Designing a nanobody against a DUF4247 domain protein

The target is a DUF4247 domain-containing protein from Streptosporangiaceae, possibly just one domain of it.

Target sequence: MRRLAVCAALLTLVACGPSHEDLVLRSLPELERVARTIGPDASGKRTIAGIEFLDVYRFRDRVYFVTGEAVEGVDPFGYVWSPERPPAHEINGGAASTFEHLRGEWYSWSDFY

Starting nanobody: EVQLVESGGGLVQAGESLRLSCAASGSTSTMTVSGWYRQPPGKQREGVAAILKSGVALYAESVKGRFAISKANAKNTVYLQMNSLRPEDTAVYYCKVPNPDVAYWGQGTQVTVSS

A model of the two together, with the target as the first chain:
Amino acid sequence: MRRLAVCAALLTLVACGPSHEDLVLRSLPELERVARTIGPDASGKRTIAGIEFLDVYRFRDRVYFVTGEAVEGVDPFGYVWSPERPPAHEINGGAASTFEHLRGEWYSWSDFY
Amino acid sequence: EVQLVESGGGLVQAGESLRLSCAASGSTSTMTVSGWYRQPPGKQREGVAAILKSGVALYAESVKGRFAISKANAKNTVYLQMNSLRPEDTAVYYCKVPNPDVAYWGQGTQVTVSS
């Protein structure tokens, strides 16, 4: 008998919800609306569309939505809204950030050293 | 350009404490995430602790409960309090401050923990 907290069910029946990335992808319009409100000095924990983010902040033309604390590391990861141009991979003294395109102006993101 | 100066390293005995400091100068308004990394002798550099712009702290499992990261935004300084030090904590400790265009690293400060 398995117990999962994500779904409303009888004690003997369990239904699992969508993955975290699935929730994010379904919520991009609301995340974008919030992203447009994030000023250059703003930061902080936020819950948006039922999704908890450890930090949401703007840097230049990008807004970062930090979702994870690494299980075995300290490099943050999450999602980035980059409306003006694709975010660049930076190599000066070592890569600081890695981006993978998800949809439209949205990227998954992680910092590596 | 951002310049980083690490300080506070040294030689200590197991069970003792050290406090590392990383002072950043230059374009400090670009600081988003700060962290401490270390390179043990003959090993690759590994993450130790990070502090998000929000102030949320992240830790490597090997240091949880012993190390504490903090920052003083007014001083553009990130700290690492290292308690209950062990010989396996011996390493060169580096501060990392990401500029979103470029990552910056300091020159490192040596921490040696003898048994």
């Amino acid at each position: 008998m398995r117990r999962l907290a994500v779904c409303a069910a009888l004690l003997t029946l369990v239904a699992c919800g969508p993955s975290h990335e699935d929730l994010v992808l379904r919520s991009l319009p609301e995340l974008e609306r919030v992203a447009r409100t994030i000023g250059p000095d703003a930061s902080g924990k936020r819950t948006i569309a039922g999704i908890e983010f450890l930090d949401v902040y703007r840097f230049r033309d990008r807004v970062y939505f930090v979702t994870g604390e690494a299980v075995e590391g300290v490099d943050p990861f999450g999602y980035v809204w980059s409306p003006e141009r694709p975010p660049a991979h930076e190599i000066n003294g070592g890569a600081a950030s890695t981006f993978e395109h998800l949809r439209g102006e949205w990227y998954s993101w992680s910092d590596f050293y | 350009e951002v310049q980083l100066v690490e300080s506070g390293g040294g030689l200590v005995q197991a069970g003792e404490s050290l406090r590392l400091s990383c002072a950043a100068s230059g374009s400090t308004s670009t600081m988003t995430v700060s962290g401490w990394y270390r390179q043990p002798p003959g090993k690759q550099r590994e993450g130790v602790a990070a502090i998000l712009k929000s102030g949320v702290a992240l830790y490597a499992e090997s240091v949880k409960g012993r190390f504490a990261i903090s920052k003083a935004n007014a001083k553009n300084t990130v700290y690492l309090q290292m308690n209950s030090l062990r010989p396996e904590d011996t390493a060169v400790y580096y501060c990392k401050v990401p500029n979103p265009d470029v990552a910056y690293w300091g020159q490192g400060t040596q921490v040696t923990v003898s048994s």

The site on the target combines strand residues, including L54, D55, Y57, F59 and R62, with loop residues such as S43, G44, R60, V74, P76 and Y113. Numbering runs sequentially along each chain, without an antibody scheme. All structures and outcomes here are predicted rather than measured, and real binding may differ.

Each candidate makes swaps in the baseline, the best design so far, and they are carried forward only if it comes out ahead. Residues belong to the binder unless marked as the target's.

1. S29V+L58Y changes S29 in CDR1, which grazes target F59, and L58 in CDR2, which lies against target E69 and V74. The candidate comes out far behind in the prediction. It has no reliable placement on the target, so contacts cannot explain the loss.

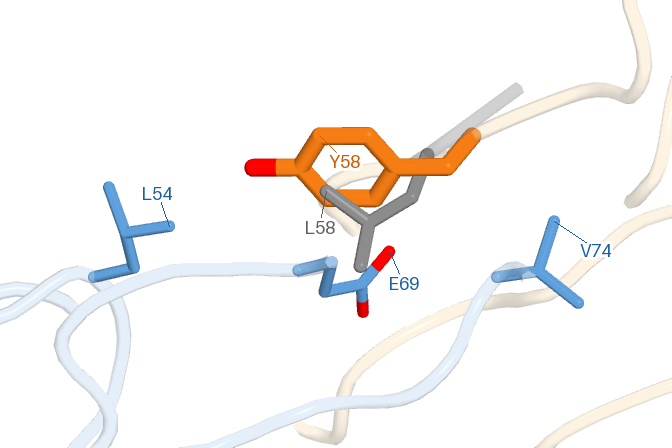
L58Y near target L54, E69 and V74, with the old side chain gray, the new one orange and the target's residues blue. Each close-up shows one of several predicted models, with close polar atoms joined by dashes; the description keeps to bonds found in a majority of the models.

2. V33L+L52A alters a CDR1 and a CDR2 residue that both rest on target P76. The prediction puts it far behind, with no dependable docking. Enlarging one side chain while trimming the other may spoil the fit around the proline.

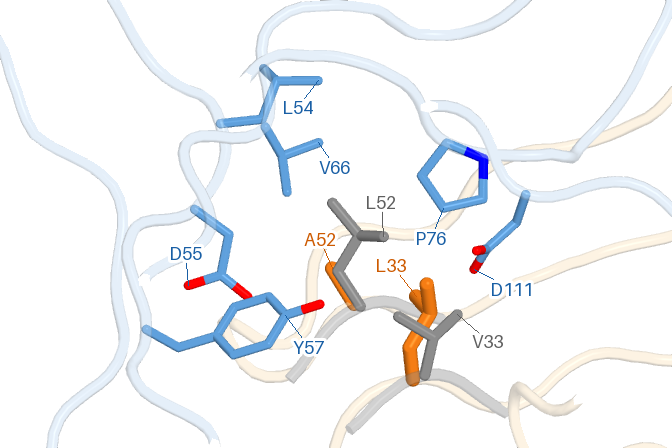
V33L+L52A laid onto the baseline's pose, with target L54, D55, Y57 and P76.

3. S54L+V102Y replaces S54 in CDR2, which sits against target G44 and D55 and hydrogen-bonds to the backbone of target L54, and V102 in CDR3, which touches target N92. This pair falls far behind, and its position is uncertain. Leucine cannot supply serine's hydroxyl bond, though either swap could be responsible.

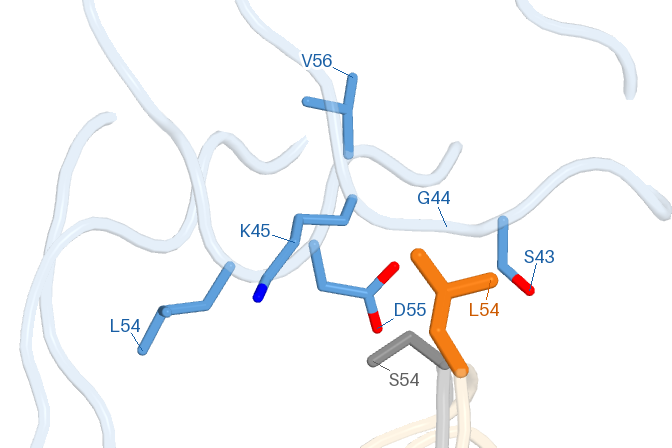
S54L overlaid on the baseline's pose, beside target G44, L54 and D55.

4. S29D+S54E puts acids at S29, on the edge of target F59, and at S54, whose backbone hydrogen-bonds to target D55. It comes out far behind in the prediction. No convincing complex forms, perhaps because a long, negative side chain is unwelcome beside the target's aspartate.

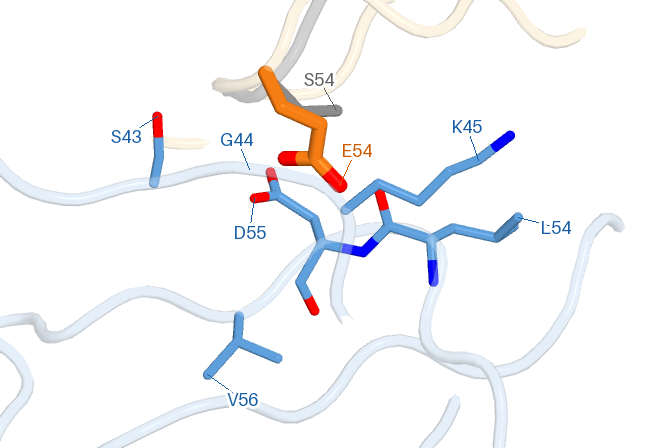
S54E superimposed on the baseline's pose, with target G44, K45 and D55.

5. T32N+A103F changes T32 in CDR1, which leans on target Y57 and F59, and A103 in CDR3, which brushes target N92 and A96. The candidate lands behind the baseline. Its placement is unreliable, so the effects of the more polar asparagine and the bulkier phenylalanine remain unclear.

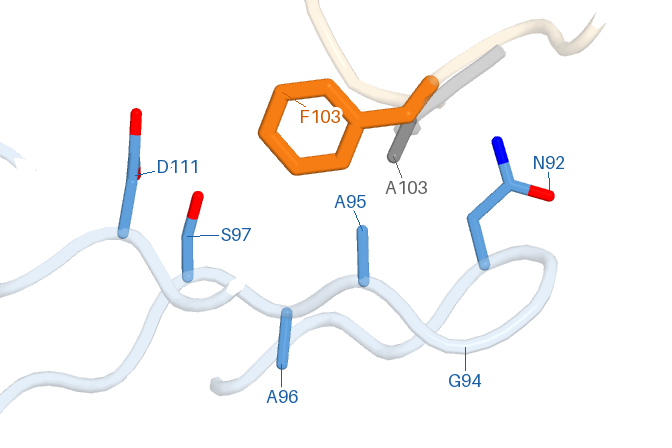
A103F among target N92, G94, A95 and A96.

6. Y59N+D101Y replaces Y59 in CDR2, which skims target G73 and V74, and D101 in CDR3, which forms salt bridges with target R60 and R62 near the like-charged target E90. In the prediction it is far behind, without a settled position. Removing the arginines' acidic partner is a plausible cause, although that swap is not tested alone.

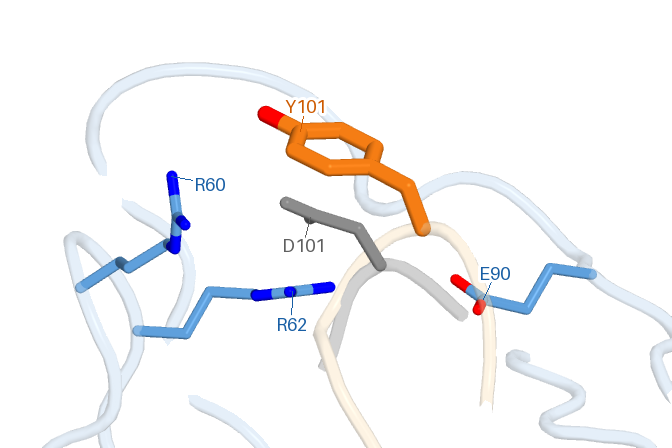
D101Y with target R60, R62 and E90.

7. P100R exchanges the CDR3 proline that rests on target F59. This single swap leaves the candidate far behind. No trustworthy contacts emerge, but a long, positive side chain may fit poorly so near target R60 and R62.

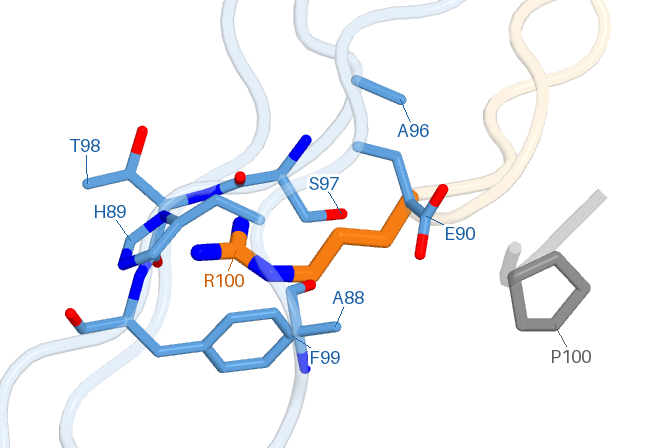
P100R laid onto the baseline's pose, near target H89, E90, S97 and F99.

8. L52H+K53F alters neighbours in CDR2. L52 touches target P76, while K53 lies along target S43 and Y57 and hydrogen-bonds to target D55 and the backbone of target P40. The pair comes out behind and cannot be placed with confidence. A more polar residue at 52, or the loss of lysine's amine, could be the cost.

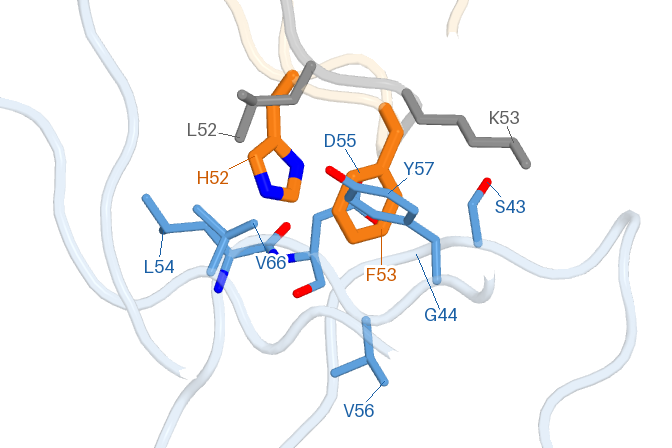
L52H+K53F overlaid on the baseline's pose, with target S43, L54, D55 and Y57.

9. V33L+A50P changes V33, against target P76, and A50 in CDR2, against target V74. The prediction places it far behind, with no clear docking. Proline may distort the backbone, and V33L, shared with candidate 2, is also suspect.

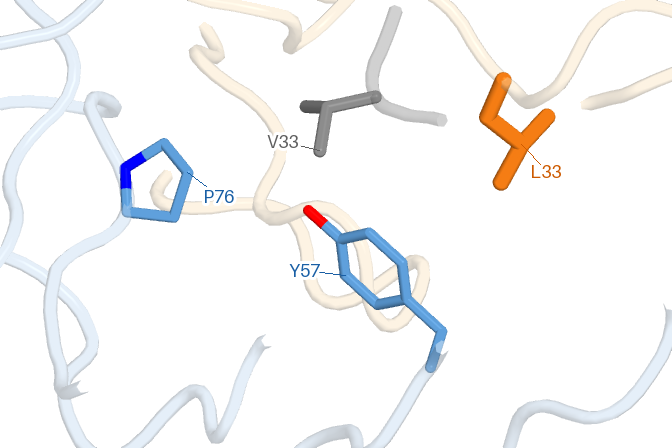
V33L superimposed on the baseline's pose, beside target Y57 and P76.

10. P98S+D101E changes two CDR3 residues: P98, which has no steady contact, and D101, the partner of target R60 and R62. The candidate comes out far ahead in the prediction and becomes the baseline. S98 hydrogen-bonds to target Y113, and E101 lies against target F59 while keeping the salt bridge to target R60. Elsewhere V56 meets target L54, A103 meets target Y113, and L52 leaves target P76. Removing a rigid proline may let the loop settle differently, but this candidate cannot separate the two swaps.

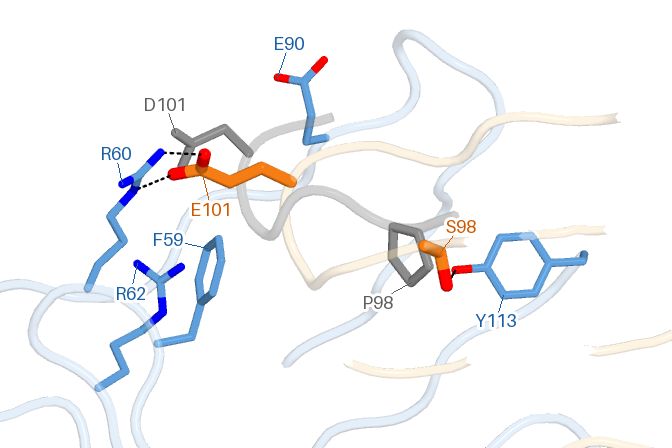
P98S+D101E with target F59, R60, R62, E90 and Y113.

11. S54F replaces the serine that hydrogen-bonds to target L54 and D55. It finishes far behind the new baseline. The ring touches target S43 and G44, but the serine's hydrogen bonds are gone. L52 also loses target L54, and K53 loses target S43 and its backbone bond to target D55. Bulk here seems to dislodge this stretch of CDR2.

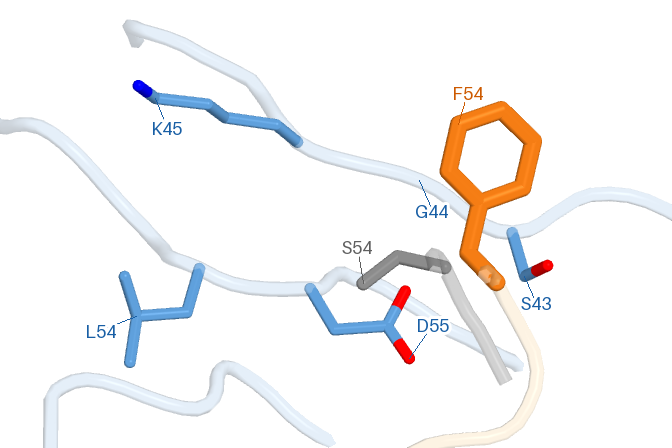
S54F beside target S43, G44, L54 and D55.

12. L52I puts an isomer in place of L52, which now rests on target L54 and D55. The result is behind in the prediction. I52 keeps only target L54, and K53 loses its backbone bond to target D55. Branching next to the backbone probably shifts the loop.

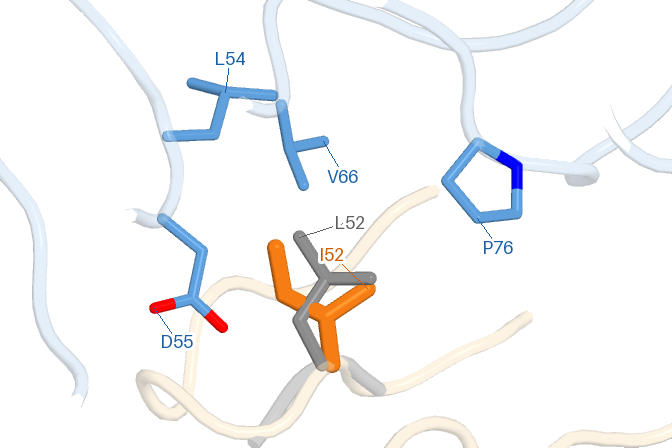
L52I with target L54, D55, V66 and P76.

13. S54L+N99Y changes S54, tucked against target G44 and D55, and N99 in CDR3, which contacts target F59. It comes out far behind, with no reliable arrangement. The tyrosine's role is unknown, but every candidate that enlarges S54 has trailed badly, suggesting a need for a small hydrogen-bonding residue.

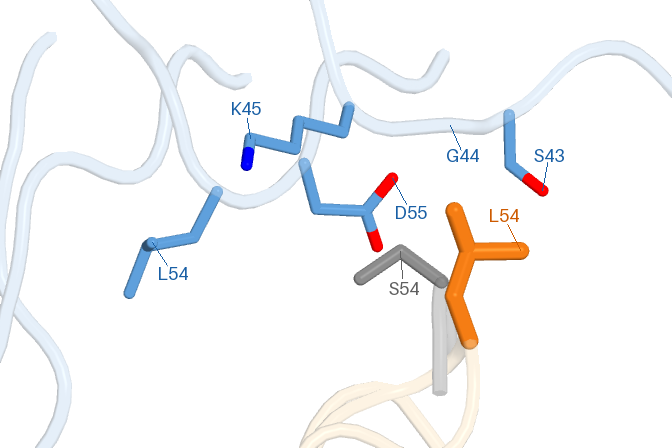
S54L near target G44, K45, L54 and D55.

14. K53R swaps one basic residue for another where K53 touches target S43 and bonds through its backbone to target D55. The prediction puts it ahead, and it becomes the baseline. R53 keeps those contacts, V102 gains target G93, and S98 loses its bond to target Y113. These contacts do not clearly explain the gain.

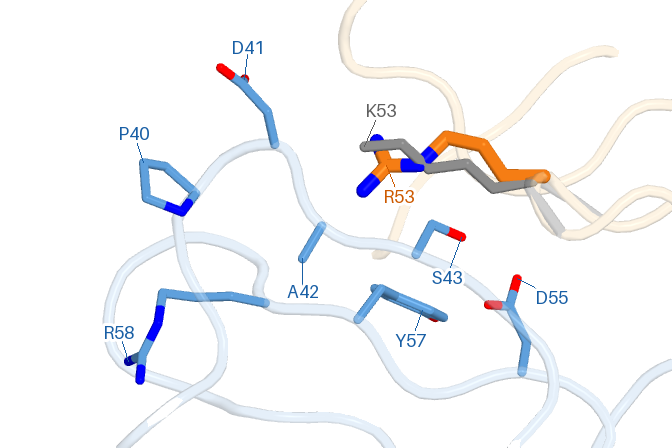
K53R among target P40, S43, D55 and Y57.

15. L52R+E101R brings positive charge to L52, which lies on target L54, D55 and P76, and to E101, which touches target F59 and E90 and pairs with target R60. The candidate drops far behind and has no dependable placement. Repulsion from target R60 and a charge in a largely nonpolar contact are both plausible reasons.

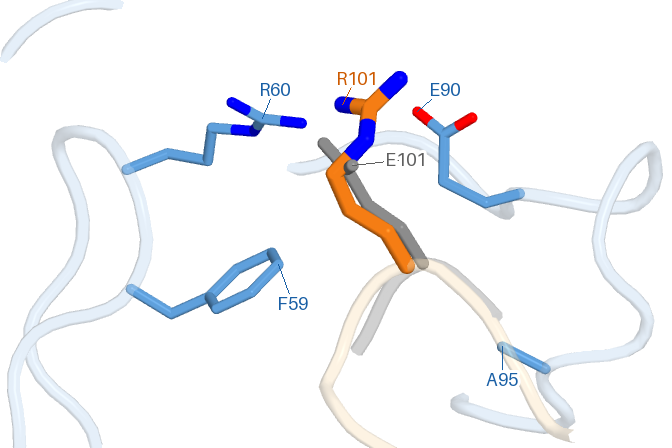
E101R laid onto the baseline's pose, with target F59, R60 and E90.

16. L52M+A103V changes L52, on target L54, D55 and P76, and A103, which touches target Y113 and shares a backbone hydrogen bond with target G93. It comes out behind in the prediction. M52 trades target P76 for target V66. V103 touches target G93 and Y113 without that bond, and V102 loses target G93. Either change in shape might loosen the fit.

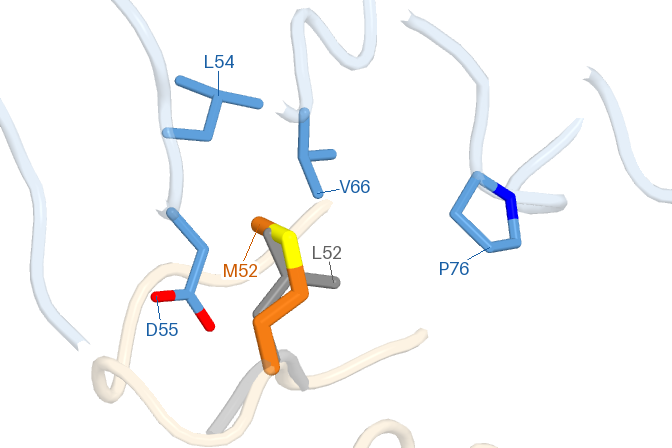
L52M beside target L54, D55, V66 and P76.

17. L58F puts a ring where L58 touches target E69. The prediction has it about level, so the baseline stays. F58 spreads across target L54, E69, V74 and P76, which suggests that extra contact at this spot adds little.

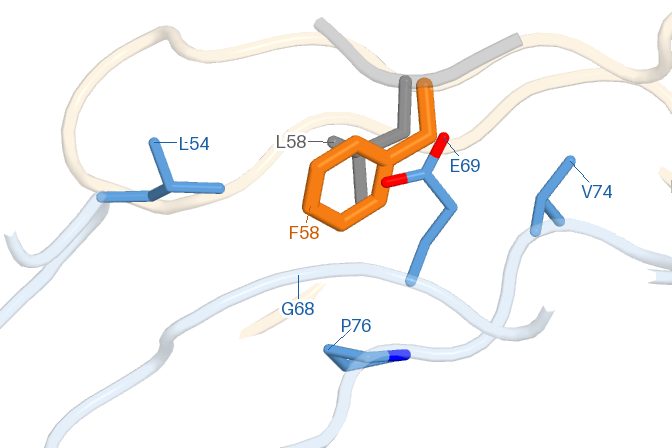
L58F with target L54, E69, V74 and P76.

18. L58V+P100S shortens L58, next to target E69, and replaces P100, which rests on target F59 and Y64. The pair comes out roughly even and is not kept. V58 touches target V74 instead, while S100 retains the proline's partners and adds a hydrogen bond to target Y64. Position 100 may need compactness more than proline itself, though the swaps could offset each other.

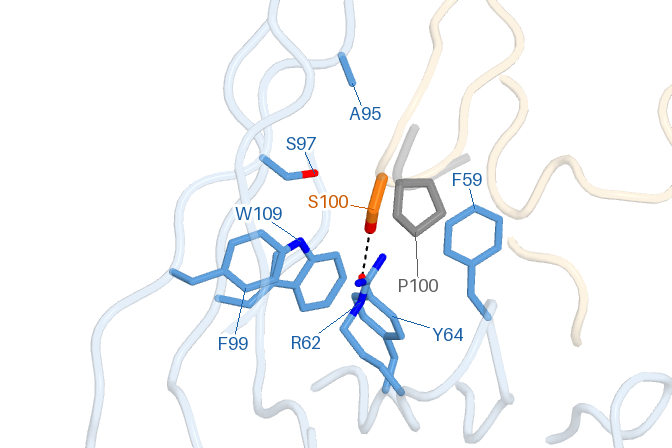
P100S near target F59, R62 and Y64.

19. E101D restores the shorter acid where E101 touches target F59 and E90 and pairs with target R60. It is about level in the prediction, and E101 stays. D101 still touches target F59 and bridges to target R60 and R62, close to the negative target E90. Either acid appears to serve, which points to P98S as the likelier source of the gain in candidate 10.

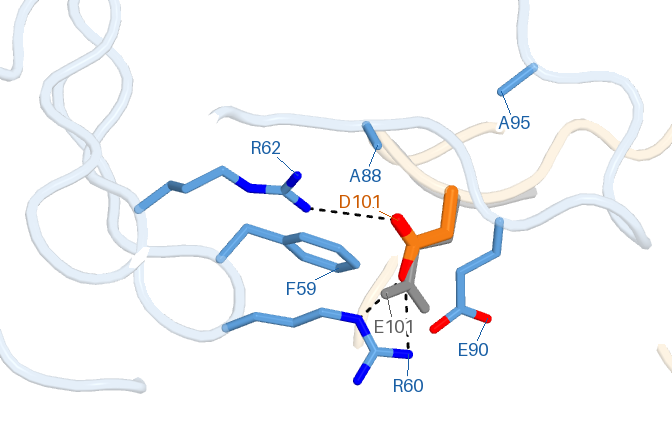
E101D with target F59, R60, R62 and E90.

The best design overall is candidate 14, which carries K53R+P98S+D101E. It comes out far ahead of the start, with a confidently predicted interface.

Final sequence: EVQLVESGGGLVQAGESLRLSCAASGSTSTMTVSGWYRQPPGKQREGVAAILRSGVALYAESVKGRFAISKANAKNTVYLQMNSLRPEDTAVYYCKVSNPEVAYWGQGTQVTVSS

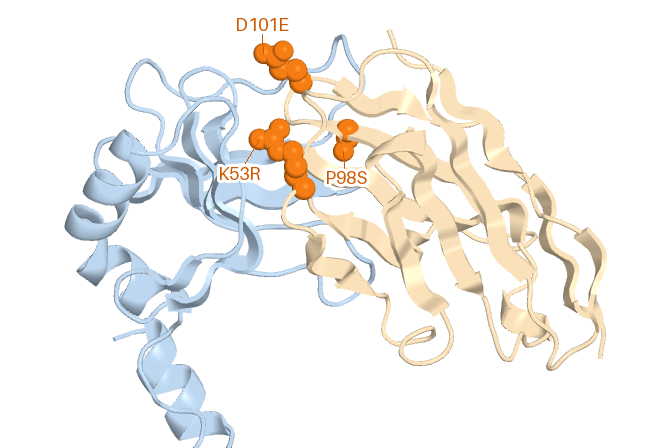
The whole final complex, target pale blue and binder pale orange, with the side chains of K53R+P98S+D101E as orange spheres.

The predictions favor a CDR2 fitted closely against target L54 and D55: leucine at 52, arginine in preference to lysine at 53, and a small, hydrogen-bonding serine at 54. In CDR3 they favor a compact residue at 100 against target F59 and Y64, either acid at 101 facing target R60, and probably serine over proline at 98. A103 meets target G93 and Y113. Framework residues Y37 and W105, never varied, also lie against target Y113, while position 58 appears to accept several nonpolar side chains.

The predictions argue against bulk at 54, isoleucine at 52 and arginine at 100. On the weaker evidence of paired swaps, they also discourage enlarging V33 or removing the negative charge at 101.